Biochemist: The target is an Lrp/AsnC family transcriptional regulator from Desulfovibrionaceae, possibly one domain of it: MAIIGIILHTLKDKTDEVRAKVEATDDMQVYGLHEEKYLVVVGEMPSETLEKRLEKWEKTDGVLAVYTTYVNVEDEQD

The starting binder is an antibody Fv: VH: EVKLEESGGGLVQPGGSMKLSCVASGFTEEPPLVNWVRQSPEKGLEWVAEILSVLGLRVTYYAESVKGRFTISSDKSKRSVYLQMNNLRAEDTGIYFCSLDKNDDDYWGQGTLVTVSS VL: QAVVTQESALTTSPGETVTLTCRSSTGAVTEKHDVNWVQEKPDHLFTGLIGGTSHRNPGVPARFSGSLIGDKAALTITGAQTDDEAIYFCALRYGQIWVFGGGTKLTVL

Backbone model:
């Protein structure tokens, strides 16, 4: 399991819709919003599923780009 | 009065290294998005690299032509963004601009010339 | 690799409406391409005009507008002024990367 930071760069008029979709996702939490278009999200998921999860977000209506980084990797399972 | 100032350009031999700096003034907090863009007669404008810094997260992305050779970084205390360029090639020659977006206002510097030649 | 194509040159007159276009080799330009328009004046002076396809940057005159027209992005200058003589670039986002067009040289006679 990895803890990942995700930035969802949204269309400004779609940010509330995208936020609602994140909040409906059990393993993701909204950490904050910046400039009405950078939705900061923290998620915990197996590293092997990350690419597929991110592809789904990239295709989400109102999402322009998806950026990721690891936030905490001190004890990732083998 | 927002101001961007690039520096660090000059003449370098192929295979050499160079570090560019972009100093931003007139901001009260770190700008969220900074890009390096270069201009050459052969290729026009070309996006090079991006650093996005939002709420404690920092992510970087690179053009394929520079990936593995260039590194974008920032120093919040100095209001600076850097571009470390390694293994330089003749095709990296150009004027390098930093540009940044803050609250949907897009700012550009005046550029710094990088010449990669024997 | 995606290619972004613009008219190489356009000529207009003061007071006229002119439209510059920006085409993607991958298909129709959409809001996901986050189209940006940038103006270059002599001595490499760059000014951002439009981001997010149609959002005019603060301080940019209202005569500049961005839109999608058919399969292309467009920058429209309504009532061109002699001061608008410049080179105009569009940039399209493809995920986390950007690709610039070749630029359009606008002449205002």
């Amino acid at each position: 399991m990895a803890i990942i930071g995700i930035i969802l760069h949204t269309l400004k008029d779609k940010t509330d819709e995208v936020r609602a979709k994140v909040e409906a996702t059990d393993d993701m939490q909204v950490y904050g919003l910046h400039e009405e278009k950078y939705l900061v999200v923290v998620g915990e998921m197996p590293s092997e599923t990350l690419e597929k999860r991110l592809e789904k977000w990239e295709k989400t209506d109102g999402v322009l780009a998806v950026y990721t980084t690891y936030v905490n990797v001190e004890d990732e399972q083998d | 009065e927002v101001k961007l100032e690039e520096s660090g350009g000059g003449l370098v031999q192929p295979g050499g290294s160079m570090k560019l700096s972009c100093v931003a003034s007139g901001f009260t907090e770190e700008p969220p998005l900074v890009n390096w863009v270069r201009q050459s007669p052969e290729k026009g404008l070309e996006w090079v690299a991006e650093i996005l810094s939002v709420l404690g997260l920092r992510v970087t992305y690179y053009a394929e032509s520079v990936k593995g050779r260039f590194t974008i970084s920032s120093d919040k205390s100095k209001r600076s963004v850097y571009l470390q360029m390694n293994n330089l090639r003749a095709e990296d020659t150009g004027i390098y601009f930093c540009s940044l977006d803050k609250n949907d206002d897009d700012y550009w510097g005046q550029g710094t010339l990088v010449t990669v030649s024997s | 690799q995606a290619v972004v194509t613009q008219e190489s040159a356009l000529t207009t007159s003061p007071g006229e409406t002119v439209t510059l276009t920006c085409r993607s080799s991958t298909g129709a330009v959409t809001e996901k391409h986050d189209v940006n328009w940038v103006q270059e004046k002599p001595d490499h002076l760059f000014t951002g005009l439009i981001g997010g396809t149609s959002h005019r940057n603060p301080g940019v005159p209202a005569r500049f507008s961005g839109s999608l027209i058919g399969d292309k992005a467009a920058l429209t200058i309504t009532g061109a002024q002699t001061d608008d003589e410049a080179i105009y670039f569009c940039a399209l986002r493809y995920g986390q990367i950007w690709v610039f067009g070749g630029g359009t040289k606008l002449t205002v006679l």

Where do they meet?

Structural biologist: On target strands carrying I7, Y38, V40 and Y67, bordered by charged K12, E35 and K37. Binder residues are marked HC or LC, for heavy or light chain, and numbered sequentially along each; unmarked residues are the target's. All structures and outcomes here come from prediction, not from an assay.

Biochemist: Round one changes D to Y at HC position 104 and R to Y at LC position 93. The aspartate salt-bridges K12 and K37; the arginine hydrogen-bonds to H9 and Y67. Any binding penalty?

Structural biologist: Yes, a predicted penalty. HC Y104 touches both lysines without salt bridges, and LC Y93 bonds to Y67 but merely rests against H9. Either loss could be responsible.

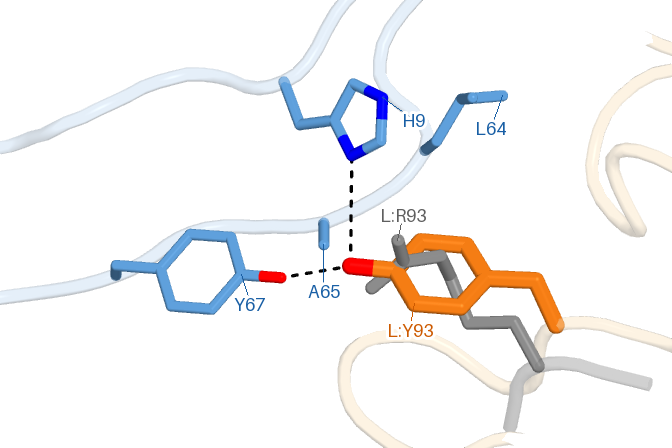
LC R to Y at position 93, with the old side chain gray, the new orange, and target H9, L64, A65 and Y67 blue. The close-ups each come from a single predicted structure, whose polar contacts are dashed; the text goes by what most predictions agree on, which may be fewer bonds.

Biochemist: HC L52 lies against I7, Y38 and Y67. What does L to E at position 52 do to binding strength?

Structural biologist: Predicted strength falls sharply. No reliable pose emerges, but burying a charge in this hydrophobic patch is probably costly.

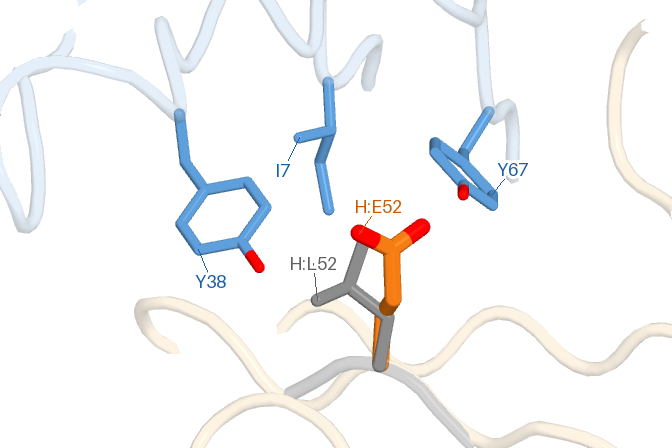
HC L to E at position 52, laid onto the earlier pose beside I7, Y38 and Y67.

Biochemist: Take P to K at HC position 32 and V to F at HC position 54. The proline touches H34, E35 and Y38; the valine, I7, H34, Y38 and V40. Is the interaction likely to be reinforced?

Structural biologist: No, likely badly undermined. HC K32 salt-bridges E35 but leaves Y38. HC F54 keeps the valine's partners, while HC L55 loses Y31 and G32. Extra bulk may displace the loops.

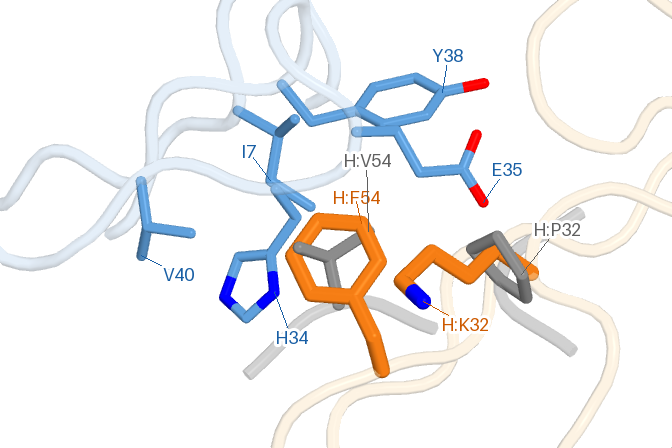
HC P to K at position 32 and V to F at position 54, with I7, H34, E35, Y38 and V40.

Biochemist: At those same HC sites, any penalty from P to L at position 32 with V to I at position 54?

Structural biologist: Yes, a computed penalty. HC L32 makes no steady contact, HC P31 takes over its partners, and HC I54 misses V40. The loop seems to shift, though neither replacement can be blamed individually.

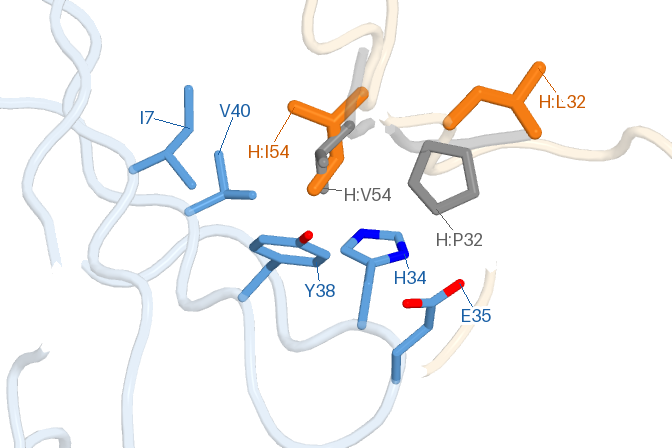
HC P to L at position 32 and V to I at position 54, with I7, H34, E35, Y38 and V40.

Biochemist: How does binding respond to P to M at HC position 32 with L to P at HC position 52, where both old residues touch Y38?

Structural biologist: It is predicted to weaken greatly. HC M32 has no stable partner, HC P52 retains only Y67, and HC V54 loses H34, Y38 and V40. Removing one proline and adding another may reshape both loops.

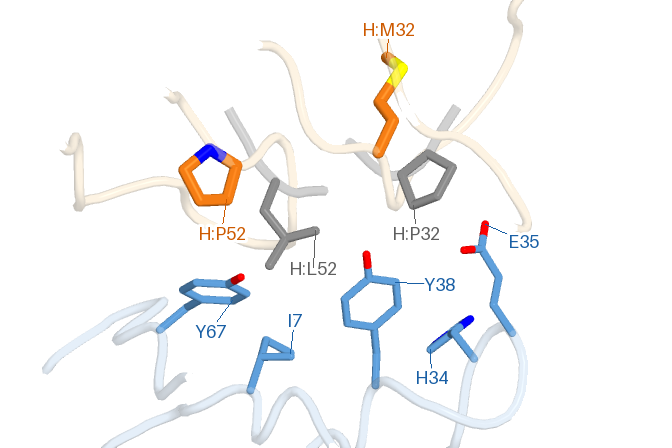
HC P to M at position 32 and L to P at position 52, with I7, H34, E35, Y38 and Y67.

Biochemist: Next come L to Y at HC position 52, on the hydrophobic patch, and K to Y at LC position 32, whose lysine hydrogen-bonds to the backbone of E58, T60 and V63. Is the interaction reinforced?

Structural biologist: No, likely left about as is. HC Y52 keeps the leucine's partners and hydrogen-bonds to Y67, while HC E50 loses its bond there. LC Y32 lies against L11 and L64, bonding to D61 and the G62 backbone. Gains and losses may cancel, and the starting sequence remains the working design.

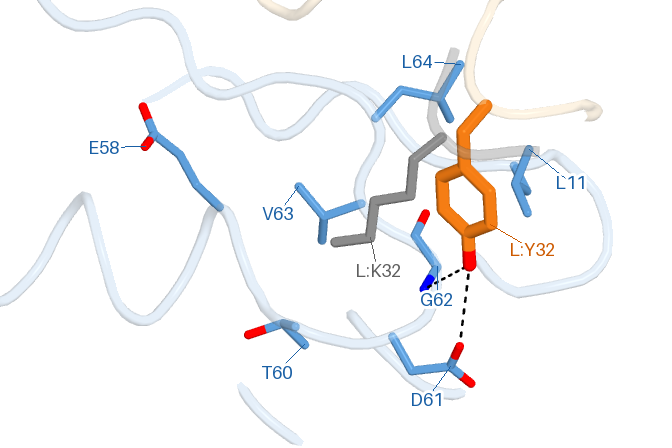
LC K to Y at position 32, with L11, E58 and T60 through L64.

Biochemist: That lysine's backbone bonds are in play again with K to L at LC position 32, alongside G to R at LC position 95, where glycine grazes L64 and A65. Any penalty?

Structural biologist: None; it's a predicted bonus, and both enter the working design. LC L32 meets L11 and L64, while LC R95 hydrogen-bonds to the backbone of E58, V63 and L64. The pair plausibly adds hydrophobic contact while preserving backbone bonding.

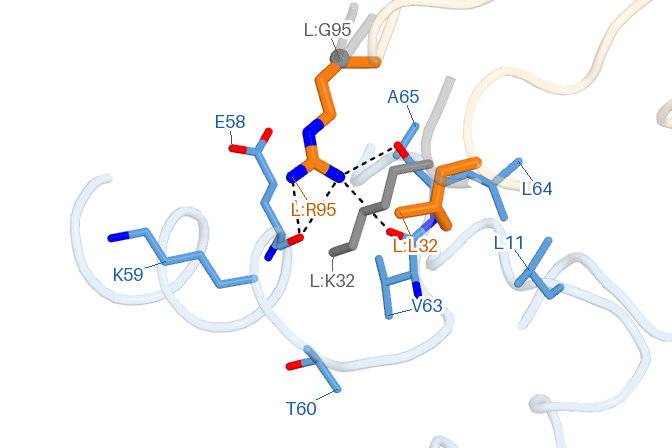
LC K to L at position 32 and G to R at position 95, with L11, E58, V63 and L64.

Biochemist: HC V34 has no steady contact, and HC D101 salt-bridges K37 near the like-charged E35. What is the impact of V to S at HC position 34 with D to E at HC position 101?

Structural biologist: Modelled binding strength increases, so both are kept. HC E101 holds K37 without crowding E35, perhaps easing repulsion. HC S34 still lacks a steady partner but could help indirectly.

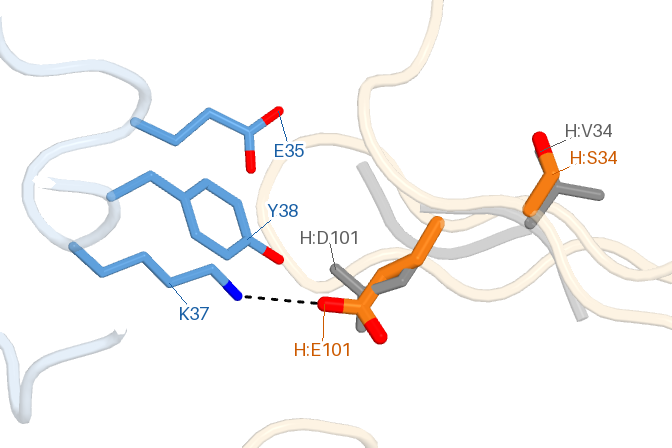
HC V to S at position 34 and D to E at position 101, with E35, K37 and Y38.

Biochemist: Does L to V at HC position 52, against I7, Y38 and Y67, reinforce the interaction?

Structural biologist: Yes, it is predicted to, and valine joins the working design. It touches only Y67, but HC L33 now reaches Y38, HC Y61 bonds to the T68 backbone, and HC K102 salt-bridges E35. Valine may let its neighbours settle better, though the earlier tyrosine and proline suggest size isn't everything.

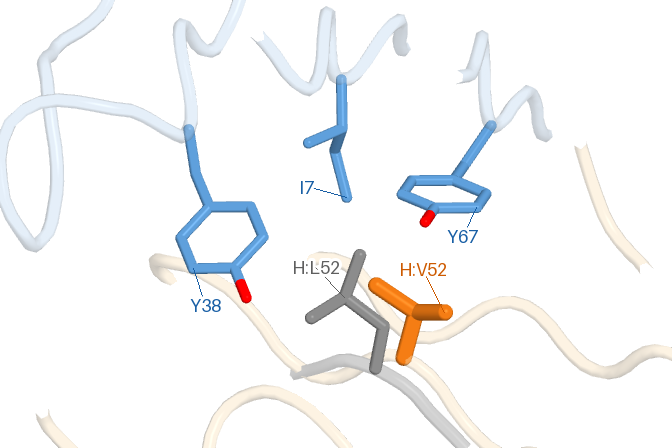
HC L to V at position 52, with I7, Y38 and Y67.

Biochemist: Any penalty from R to K at LC position 95, given arginine's bonds to the E58, V63 and L64 backbone?

Structural biologist: None predicted, and no bonus either, so arginine stays. Lysine only brushes the target, suggesting those bonds are dispensable.

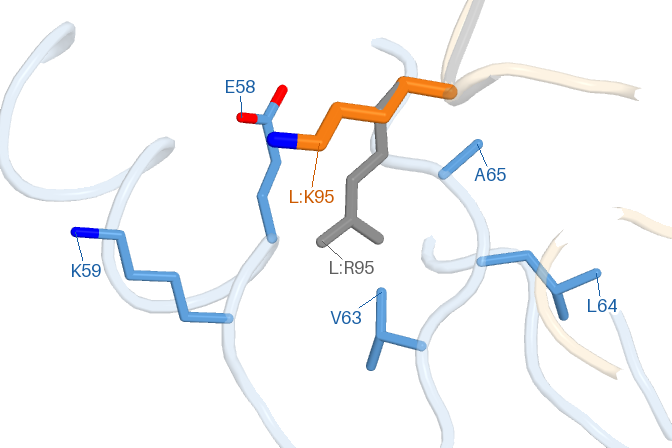
LC R to K at position 95, with E58, V63 and L64.

Biochemist: HC L55 touches G32, H34 and V40; LC R93 hydrogen-bonds to Y67. What follows from L to F at HC position 55 with R to I at LC position 93?

Structural biologist: Computed binding strength decreases. HC F55 adds contact with L33, but HC L57 loses V40, and LC I93 cannot hydrogen-bond to Y67. Crowding or the missing bond could explain it.

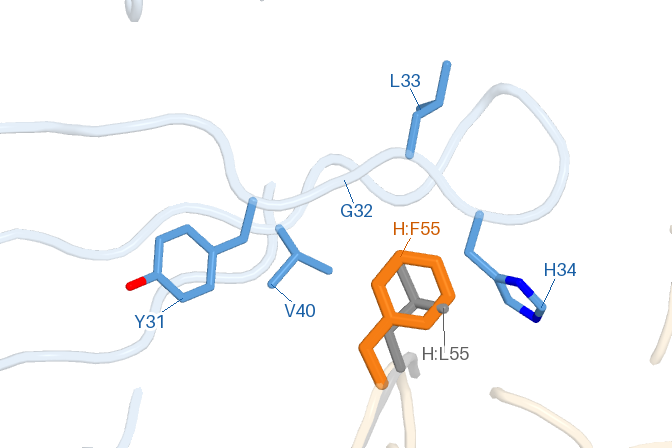
HC L to F at position 55, with Y31, G32, L33, H34 and V40.

Biochemist: HC E29 hardly reaches H34. Is E to N at position 29 likely to reinforce the interaction?

Structural biologist: No, it is expected to stay much the same, so glutamate remains. Asparagine has no steady contact, and the bridge from HC K102 to E35 disappears at little apparent cost.

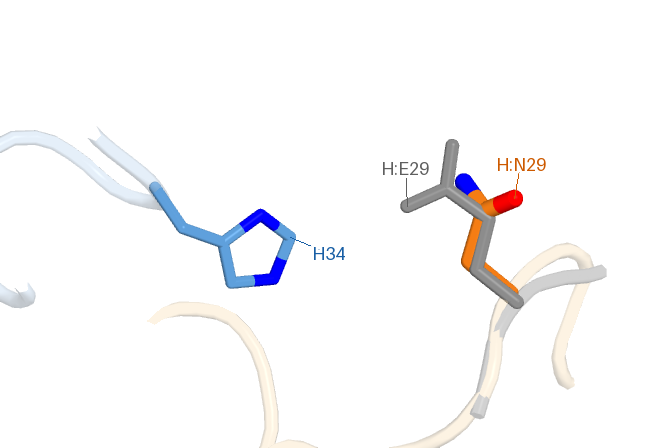
HC E to N at position 29, with H34.

Biochemist: Any penalty from reverting V to L at HC position 52 and R to G at LC position 95? The valine touches Y67, and the arginine grips the target backbone.

Structural biologist: Yes, a large predicted penalty. Leucine regains I7 and Y38, but HC L33 loses Y38 and HC K102 loses E35, while glycine gives up the backbone bonds. Valine's earlier gain on its own suggests its removal contributes.

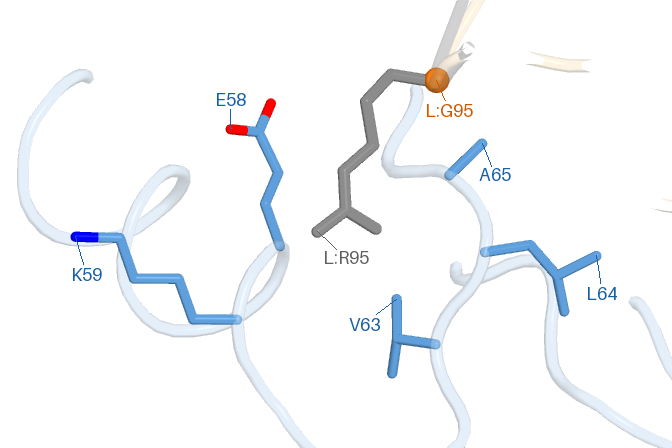
LC R to G at position 95, with E58, V63 and L64.

Biochemist: And the impact of R to G at LC position 95 paired with E to D at HC position 29, replacing that same arginine and the glutamate near H34?

Structural biologist: Predicted binding is essentially unaffected, and the working design stands. HC D29 has no steady partner, and the backbone bonds vanish again. That points to HC position 52, alone or in combination, for the previous round's drop.

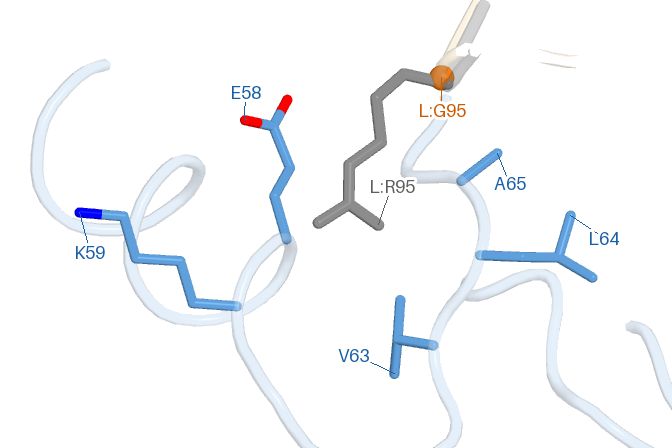
LC R to G at position 95, with E58, K59, V63, L64 and A65.

Biochemist: LC E31 rests on L11. Does E to D at position 31 reinforce the interaction?

Structural biologist: No, likely left as is, and glutamate stays. Aspartate still reaches L11, so the extra length seems unnecessary.

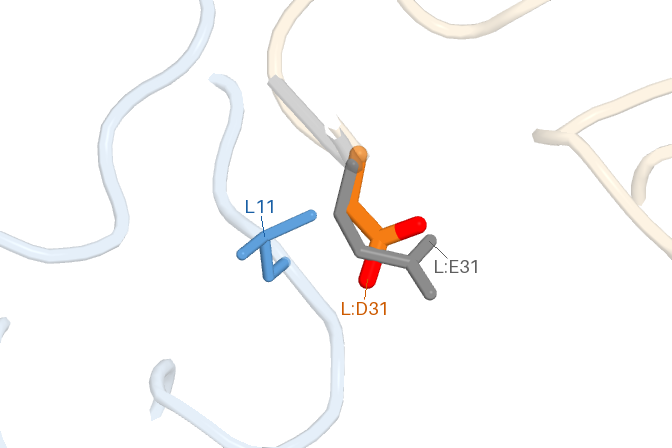
LC E to D at position 31, with L11.

Biochemist: Which design comes out best?

Structural biologist: The one carrying HC S34, HC V52, HC E101, LC L32 and LC R95, predicted to bind far better than the start, with a confidently modelled interface: VH: EVKLEESGGGLVQPGGSMKLSCVASGFTEEPPLSNWVRQSPEKGLEWVAEIVSVLGLRVTYYAESVKGRFTISSDKSKRSVYLQMNNLRAEDTGIYFCSLEKNDDDYWGQGTLVTVSS VL: QAVVTQESALTTSPGETVTLTCRSSTGAVTELHDVNWVQEKPDHLFTGLIGGTSHRNPGVPARFSGSLIGDKAALTITGAQTDDEAIYFCALRYRQIWVFGGGTKLTVL

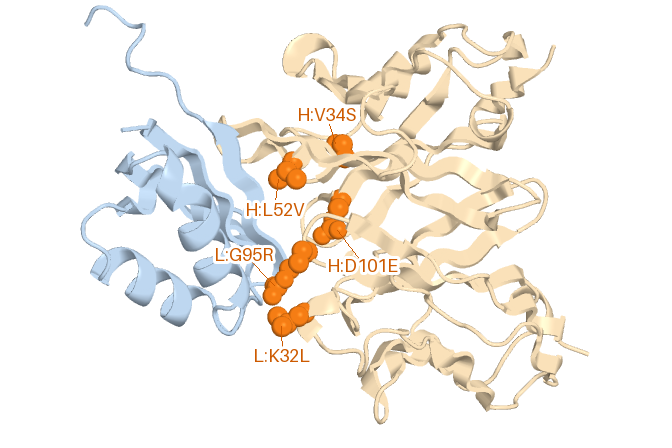
The final complex, with the target pale blue, the binder pale orange and the replaced side chains as orange spheres.

Biochemist: So what does this target want?

Structural biologist: The predictions favor aliphatic side chains over I7, Y38, V40 and Y67: valine at HC position 52, supported by HC V54, HC L55, HC L57 and HC P32. They favor acidic HC E101 and HC D104 facing the target's lysines, a hydrogen-bond donor such as LC R93 at Y67, and probably hydrophobic LC L32 against L11 and L64. HC position 29 and LC positions 31 and 95 look tolerant.

Above all, they argue against negative charge at HC position 52. Replacing HC P32 or LC R93, enlarging HC V54 or HC L55, neutralizing HC D104 and putting proline at HC position 52 also look risky, though each appears only in paired replacements.